# Mutating a minibinder against a bacterial N-acyl homoserine lactonase

The binder covered a patch of helices and loops on a bacterial N-acyl homoserine lactonase, where aromatic side chains lay among charged and polar ones. All structures and effects on binding described here were computed rather than measured.

Target sequence: MTQVTKMWPLLTGSYSYDKSISTFNLGRGQRIDAPILAYLIETRNGRILYDVGCDHGKISDPVASAHFYKPEVFEYGAPVMEESQRLPKHLARLGLTPKDVDIIFLGHLHFDHAGGLKELRRCGCGAEIHVQQEELEVAKSGADGAVFADDLLDDAGSPLQFKLQKGEYSLLPGVHAIASPGHTVAHMSMLIELPKGQPVLLAGDAADLQENLDHEIAPGTLWQGREQEAISSIRKLKTLAKKTGAQIWPNHDMAFYRSLPVFPEAYQ

Starting binder, 78 residues: MRILTQDEVFDLRYRMMRNGGKIEEEEAKKFLAFFKNFGAKDPIQVYESVIPYLEASDNPFKQAYAKALRRIIELLRQ

A model of the two together, with the target as the first chain:
Amino acid sequence: MTQVTKMWPLLTGSYSYDKSISTFNLGRGQRIDAPILAYLIETRNGRILYDVGCDHGKISDPVASAHFYKPEVFEYGAPVMEESQRLPKHLARLGLTPKDVDIIFLGHLHFDHAGGLKELRRCGCGAEIHVQQEELEVAKSGADGAVFADDLLDDAGSPLQFKLQKGEYSLLPGVHAIASPGHTVAHMSMLIELPKGQPVLLAGDAADLQENLDHEIAPGTLWQGREQEAISSIRKLKTLAKKTGAQIWPNHDMAFYRSLPVFPEAYQ
Amino acid sequence: MRILTQDEVFDLRYRMMRNGGKIEEEEAKKFLAFFKNFGAKDPIQVYESVIPYLEASDNPFKQAYAKALRRIIELLRQ
């Protein structure tokens, strides 16, 4: 029986980029605006954040922004992140603080998914940080340019402590880590069994857009060019969704996000 | 040897991408030392695995980064 009581998508910002970053070999020259999402899952046995957005400080400070978001890489500029979109602000709207989060689950370590770690720790979040061992190994090598190594450090410059995982597992009853590699070496999606409604399968960056799911199009950003592995992951997620009755949520689809109930309305 | 700061290693990576993959021996040592001190077990093995895919990209910054990673491997392997 699921321990999940509620969940919320949290809009932590947005960014613009060339659509071909989300759709392999498609949409070159087309700009899209994408949400940057984290998800709060409330259970009887604790609270889980799936991903944590960008580091607000790297966006809001002009010197840091120019340093981290160079126009040669970020064609349409740095992400946009309002003060009100910081995770402590979202938690406060629910009567919570970062201290009330017990687990942070990272699907992968790109800058728009791991950036909020430093601020959450600064605000007293003592959560265990779950990540696949291979994700951390690649991140620590410096080989993945979409990982900001600074996001994996605390304010003193010391490496954050991670609870390393290998493969699929259940975080809590009703919350399951699902392997969906291809975008990154060991990317993880999350299946959430709601107490009343349809289960939710958070695709993460296995599928940025509804289009990726509908037409089985790989992400444009791929680990080692692993297009077929990414497509197999999409098919795996669709098969799991059919088996469980889950709705799959694409992770960077603004139209999909805007179709959801307005925060702070929860999914139950 | 002094361990680079986060900002210094980020600037070094960015410079390698913009300068066509050029890196001097002392910089290569500092780059690798940073990631080993950061906790990387065998970053050279990861570089070897990704270089072909960076080279195959039509993005010139990825091609330059592959060249830099090849140079780092050459300088730091006997």

Binder helix 1 lay against the target's His67, Phe68, Lys70 and Glu72. Helices 2 and 3 met the target around Lys140 and Ser141, with helix 3 extending to Trp223 and Gln224. Each candidate carried several binder mutations and was compared with the parent sequence, the best design up to that point.

## Phenylalanine 38 to leucine, tyrosine 47 to tryptophan

With both mutations, binding was predicted to be far better. In helix 2, the smaller Leu38 gave up target Ala149 and Leu152, kept Lys140 and Leu153, and added a backbone hydrogen bond to Lys140. Trp47, in helix 3, preserved tyrosine's hydrogen bond to the target's Ser141 backbone. Neither could be credited alone, and both entered the parent sequence.

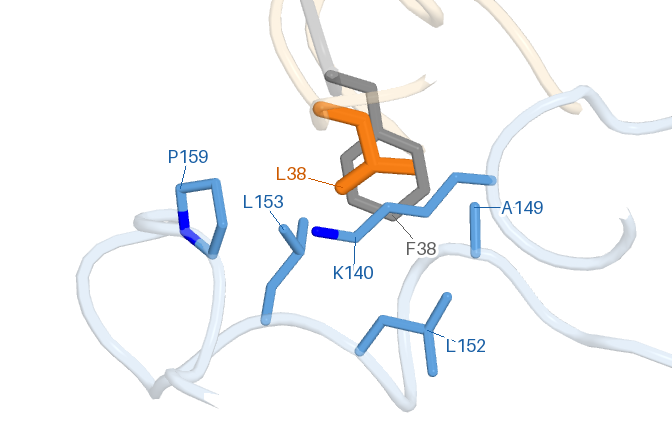
Phenylalanine 38 to leucine near Lys140 and Leu153, with the old side chain gray, the new one orange and target residues blue. Throughout, dashed lines are the polar contacts of just the one model drawn; the text follows the consensus of the predictions, so the two can differ.

## Methionine 17 to glutamine, valine 50 to tyrosine, tyrosine 65 to phenylalanine

Once these mutations were made, the modelled grip was much looser. Tyr50 added contact with target Gln224, but Gln17 lost methionine's faint touch on target Val73. Phe65, in helix 4, lacked the hydroxyl that had bonded to the target's Gly142 backbone, a plausible cost. The parent sequence stood.

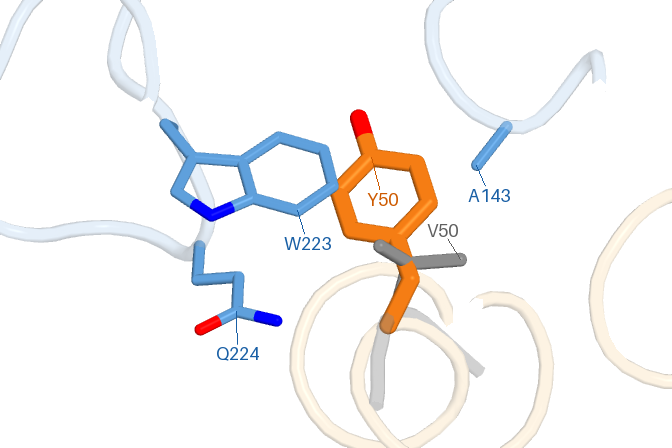
Valine 50 to tyrosine beside target Ala143, Trp223 and Gln224.

## Leucine 32 to valine, glutamine 45 to lysine, valine 50 to histidine

The predicted effect on binding was about neutral. Positions 32 and 45 made no lasting target contact before or after. His50, in helix 3, kept valine's contacts with target Ala143 and Trp223 and hydrogen-bonded to Gln224. The extra bond brought no net benefit here, and the candidate was not retained.

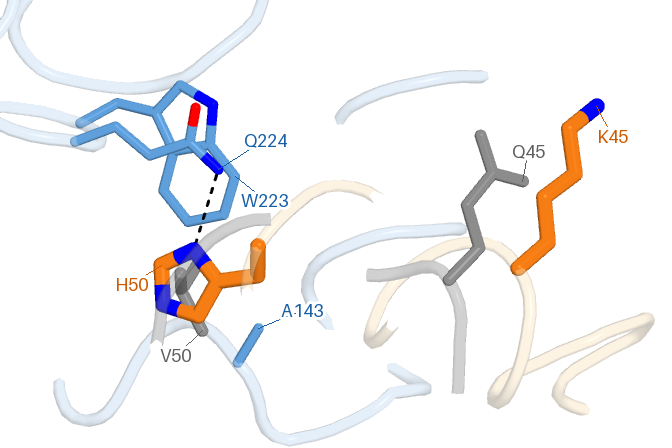
Valine 50 to histidine and glutamine 45 to lysine, with target Ala143, Trp223 and Gln224.

## Phenylalanine 10 to leucine, lysine 36 to glutamate, valine 50 to histidine

The computed outcome was a large gain in binding. Leu10, in helix 1, kept target His67 and Phe68 but released Lys70, while binder Tyr14 gained a hydrogen bond to the Phe68 backbone. The smaller side chain may have let the helix settle. His50 again bonded to target Gln224, and position 36 stayed outside the interface. All three mutations joined the parent sequence.

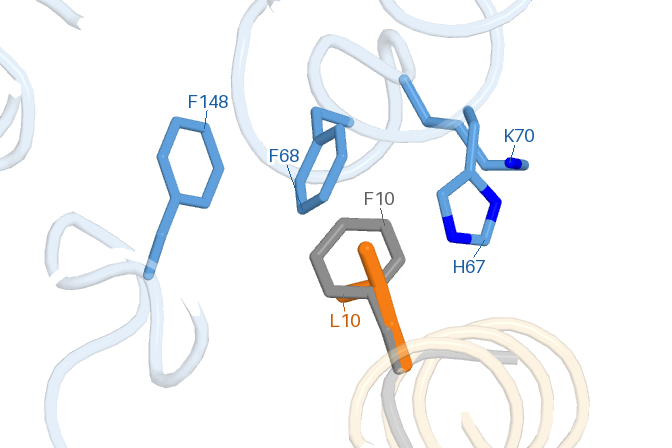
Phenylalanine 10 to leucine beside target His67, Phe68 and Lys70.

## Leucine 10 to isoleucine, histidine 50 to valine

With this pair introduced, predicted affinity fell. Ile10 touched the same target residues as leucine, but binder Tyr14 lost its bond to target Phe68. Val50 could not hydrogen-bond to target Gln224, although binder Ser49 did so instead. Either mutation might have been responsible, and neither was kept.

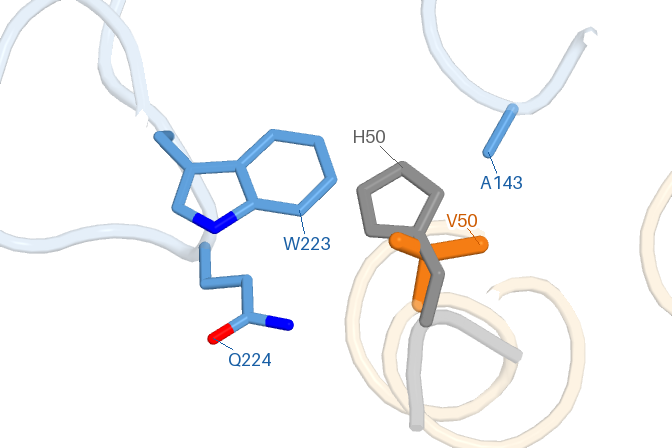
Histidine 50 to valine beside target Ala143, Trp223 and Gln224.

## Glycine 39 to glutamate, tryptophan 47 to leucine, asparagine 59 to arginine

With these three, binding was expected to be far poorer. The binder adopted a different pose, with Leu47 against target Pro62, and loop positions 39 and 59 lost their marginal contacts. Leucine had no side-chain donor for the target's Ser141 backbone, which may have contributed. The candidate was discarded.

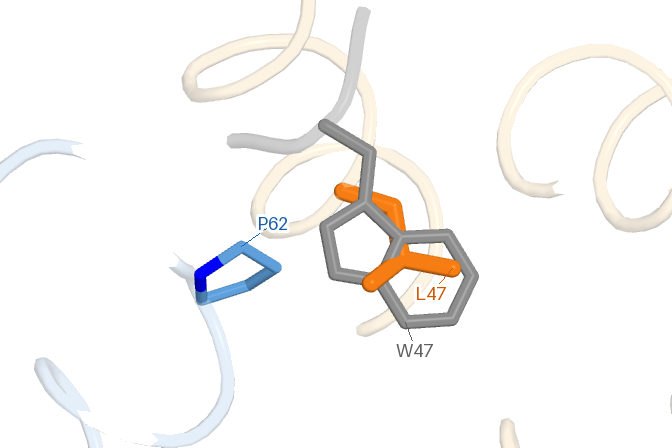
Tryptophan 47 to leucine near target Pro62, with the old binder laid onto the new pose.

## Tyrosine 14 to tryptophan, tryptophan 47 to histidine, tyrosine 53 to asparagine

Once these were in place, the predicted hold was much weaker, and no reliable pose emerged. Tyr14 had bonded to target Phe68 and rested against Lys70, Glu72 and Val73, while Trp47 and Tyr53 had met target Ser141 and Gln224. Resizing three interface rings together probably spoiled the fit. None was adopted.

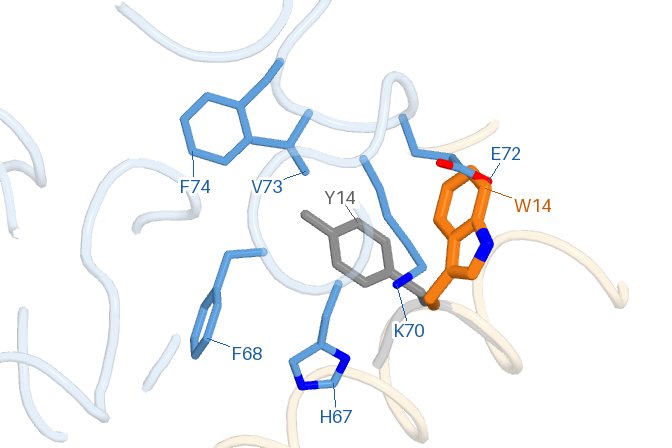
Tyrosine 14 to tryptophan near target Phe68, Lys70, Glu72 and Val73, laid onto the earlier pose.

## Leucine 10 to threonine, proline 43 to lysine, histidine 50 to asparagine

The modelled effect was strongly unfavorable. The binder moved, bringing Thr10, Lys43 and Asn50 to target Gln268, Val262 and Arg258, respectively. Losing nonpolar and ring surface against target Phe68, Ser141 and Trp223 may have undermined the original site. The parent sequence was unchanged.

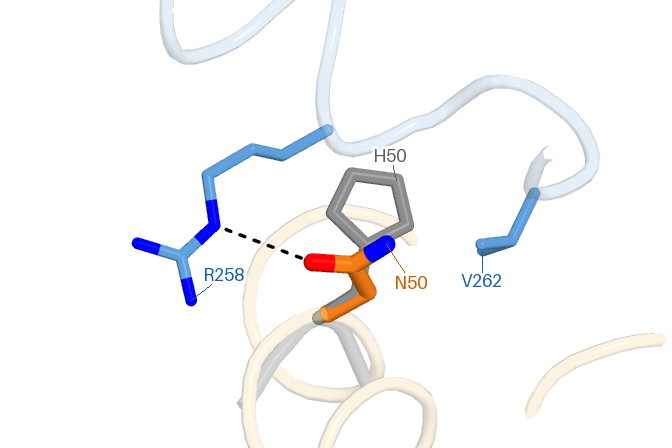
Histidine 50 to asparagine near target Arg258 and Val262, with the old binder laid onto the new pose.

## Leucine 38 to phenylalanine, histidine 50 to leucine, tyrosine 65 to histidine

The outcome was a large predicted loss of binding, and the candidate was dropped. No dependable pose was found, so new contacts could not explain it. Leu50 could not reproduce the bond to target Gln224, and the shorter His65 might not have reached target Gly142.

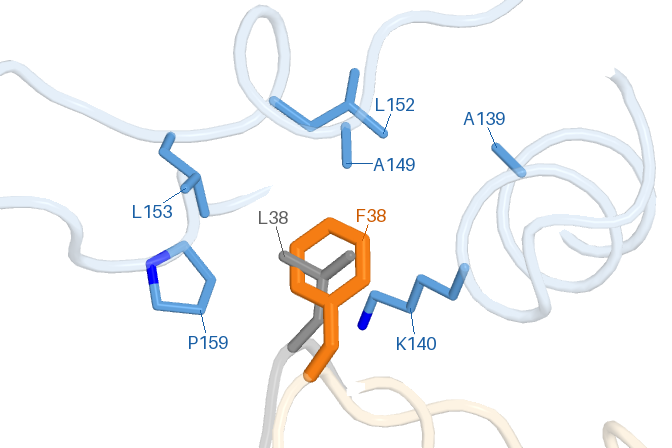
Leucine 38 to phenylalanine near target Lys140, Leu152 and Leu153.

## Tyrosine 14 to glutamine, leucine 38 to lysine, valine 46 to serine

With these introduced, computed affinity fell steeply, and the binder could not be placed with confidence. Lys38 put a positive charge where leucine had met target Lys140, Leu152 and Leu153, a likely mismatch. Gln14 removed an interface ring, and Ser46 offered less surface to target Ser141. The mutations were set aside.

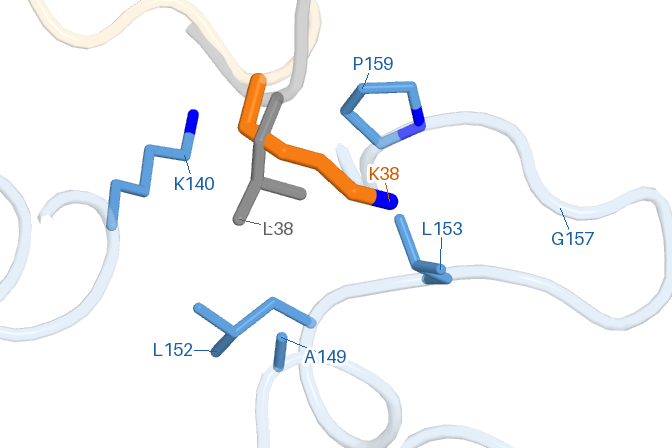
Leucine 38 to lysine near target Lys140, Leu152 and Leu153, laid onto the earlier pose.

## Arginine 18 to lysine, histidine 50 to lysine, tyrosine 53 to glutamate

For this combination, binding was predicted to be much poorer, with the pose unresolved. Lys18 kept the charge, though perhaps not the geometry, of arginine's salt bridge to target Glu72. Flexible, charged chains also replaced two rings beside target Trp223 and Gln224, probably fitting less well. The parent sequence remained.

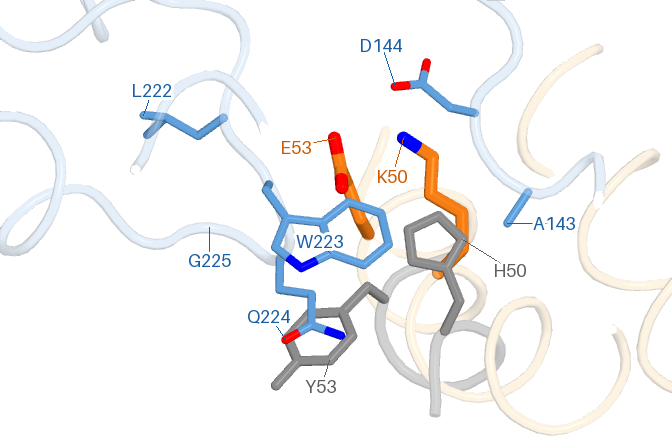
Histidine 50 to lysine and tyrosine 53 to glutamate near target Trp223 and Gln224.

## Leucine 10 to phenylalanine, tyrosine 65 to methionine

Once both were made, the expected grip was far looser. Phe10 lay against target Lys70 and Val73 instead of His67 and Phe68, and binder Tyr14 lost its bond to Phe68, consistent with crowding. Met65 lost the bond to target Gly142 and made no stable contact. Neither was carried forward.

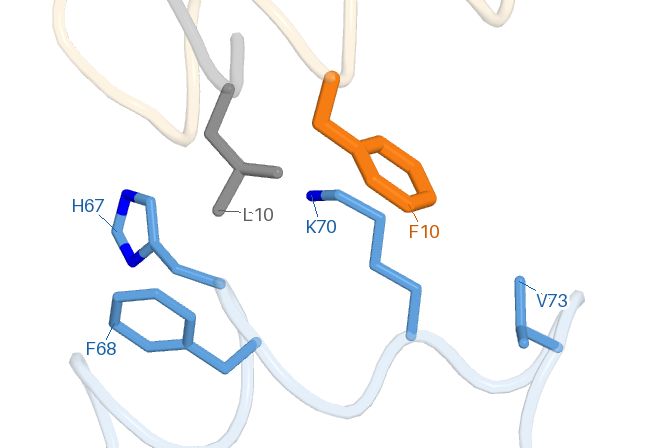
Leucine 10 to phenylalanine among target His67, Phe68, Lys70 and Val73.

## Leucine 10 to arginine, arginine 13 to glutamate, tyrosine 53 to tryptophan

The predicted effect was highly unfavorable. The pose shifted, and Arg10 left target His67 and Phe68 for Phe148, suggesting that a long, charged chain suited leucine's site poorly. Glu13, like arginine, only grazed the target. Trp53 gained a bond to the target's Gln224 backbone, but the candidate was rejected.

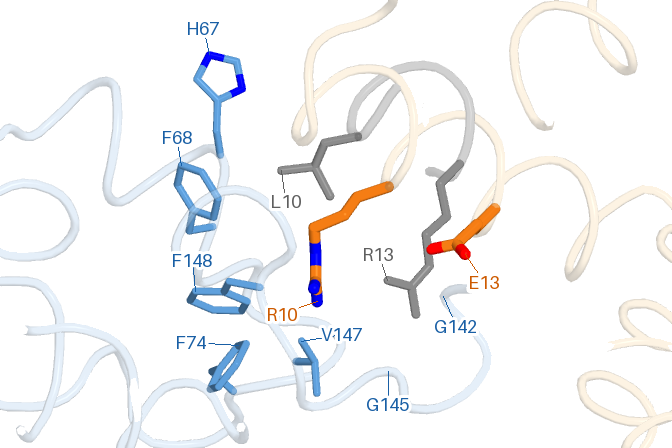
Leucine 10 to arginine and arginine 13 to glutamate, with target His67, Phe68, Gly142 and Phe148.

## Leucine 38 to methionine, phenylalanine 61 to tyrosine

The computed outcome was no real change in binding. Met38 kept the backbone bond to target Lys140 and the contacts with Leu152 and Leu153, adding Ala149. Tyr61, in helix 4, lay against target Glu72 as phenylalanine had. These conservative mutations appeared tolerated but were not kept.

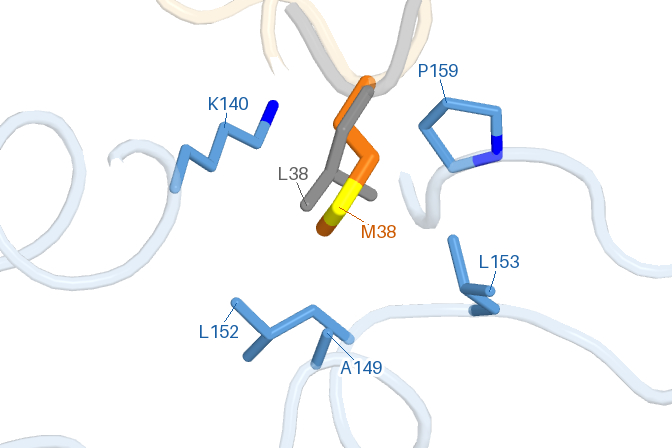
Leucine 38 to methionine among target Lys140, Ala149, Leu152 and Leu153.

## Leucine 38 to phenylalanine, tryptophan 47 to methionine

With these two introduced, predicted affinity fell sharply, and no trustworthy pose remained. Met47 lacked tryptophan's ring NH for bonding to the target's Ser141 backbone. Phe38 had been accommodated in the starting binder, so its bulk alone seemed an incomplete explanation. The parent sequence was retained.

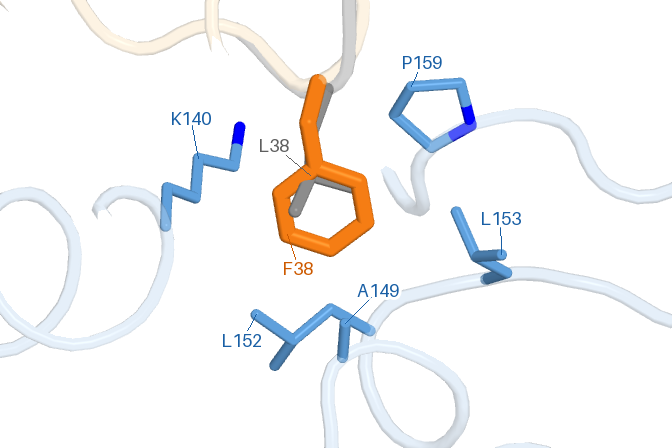
Leucine 38 to phenylalanine near target Lys140, Leu152 and Leu153, laid onto the earlier pose.

## The resulting design

The best design was the fourth candidate, carrying Leu10, Glu36, Leu38, Trp47 and His50. It was predicted to bind far better than the starting binder, with a confidently modelled interface.

Final sequence: MRILTQDEVLDLRYRMMRNGGKIEEEEAKKFLAFFENLGAKDPIQVWESHIPYLEASDNPFKQAYAKALRRIIELLRQ

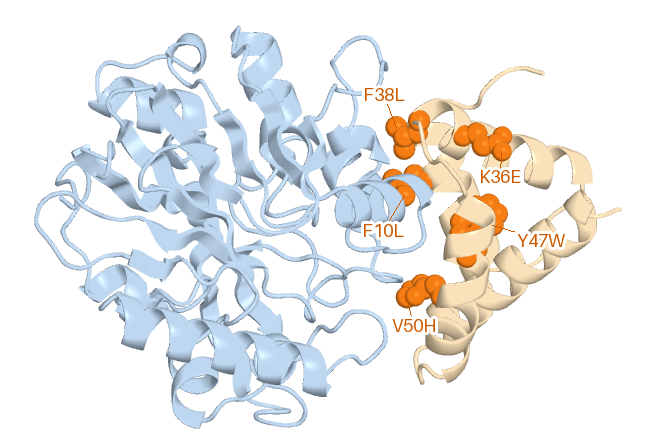
The final complex, with the target pale blue, the binder pale orange and side chains differing from the start as orange spheres.

## What the target wanted from a binder

The predictions favored medium-sized nonpolar side chains at two binder positions: leucine at 10, against target His67 and Phe68, and leucine or methionine at 38, against target Leu152 and Leu153.

They also favored rings able to donate hydrogen bonds. Binder Tyr14, Trp47 and Tyr65 reached the target backbone at Phe68, Ser141 and Gly142, respectively. His50 rested on target Trp223 and bonded to Gln224, although one candidate gained nothing overall with it. Binder Arg18 supplied a salt bridge to target Glu72, and Tyr53 covered target Gln224.

The predictions argued against charge at 10, 38 or 50, a return to phenylalanine at 10 or 38, and replacing the rings at 14, 47 or 65 in the ways tried. Because every candidate combined mutations, these preferences remained inferences about individual positions.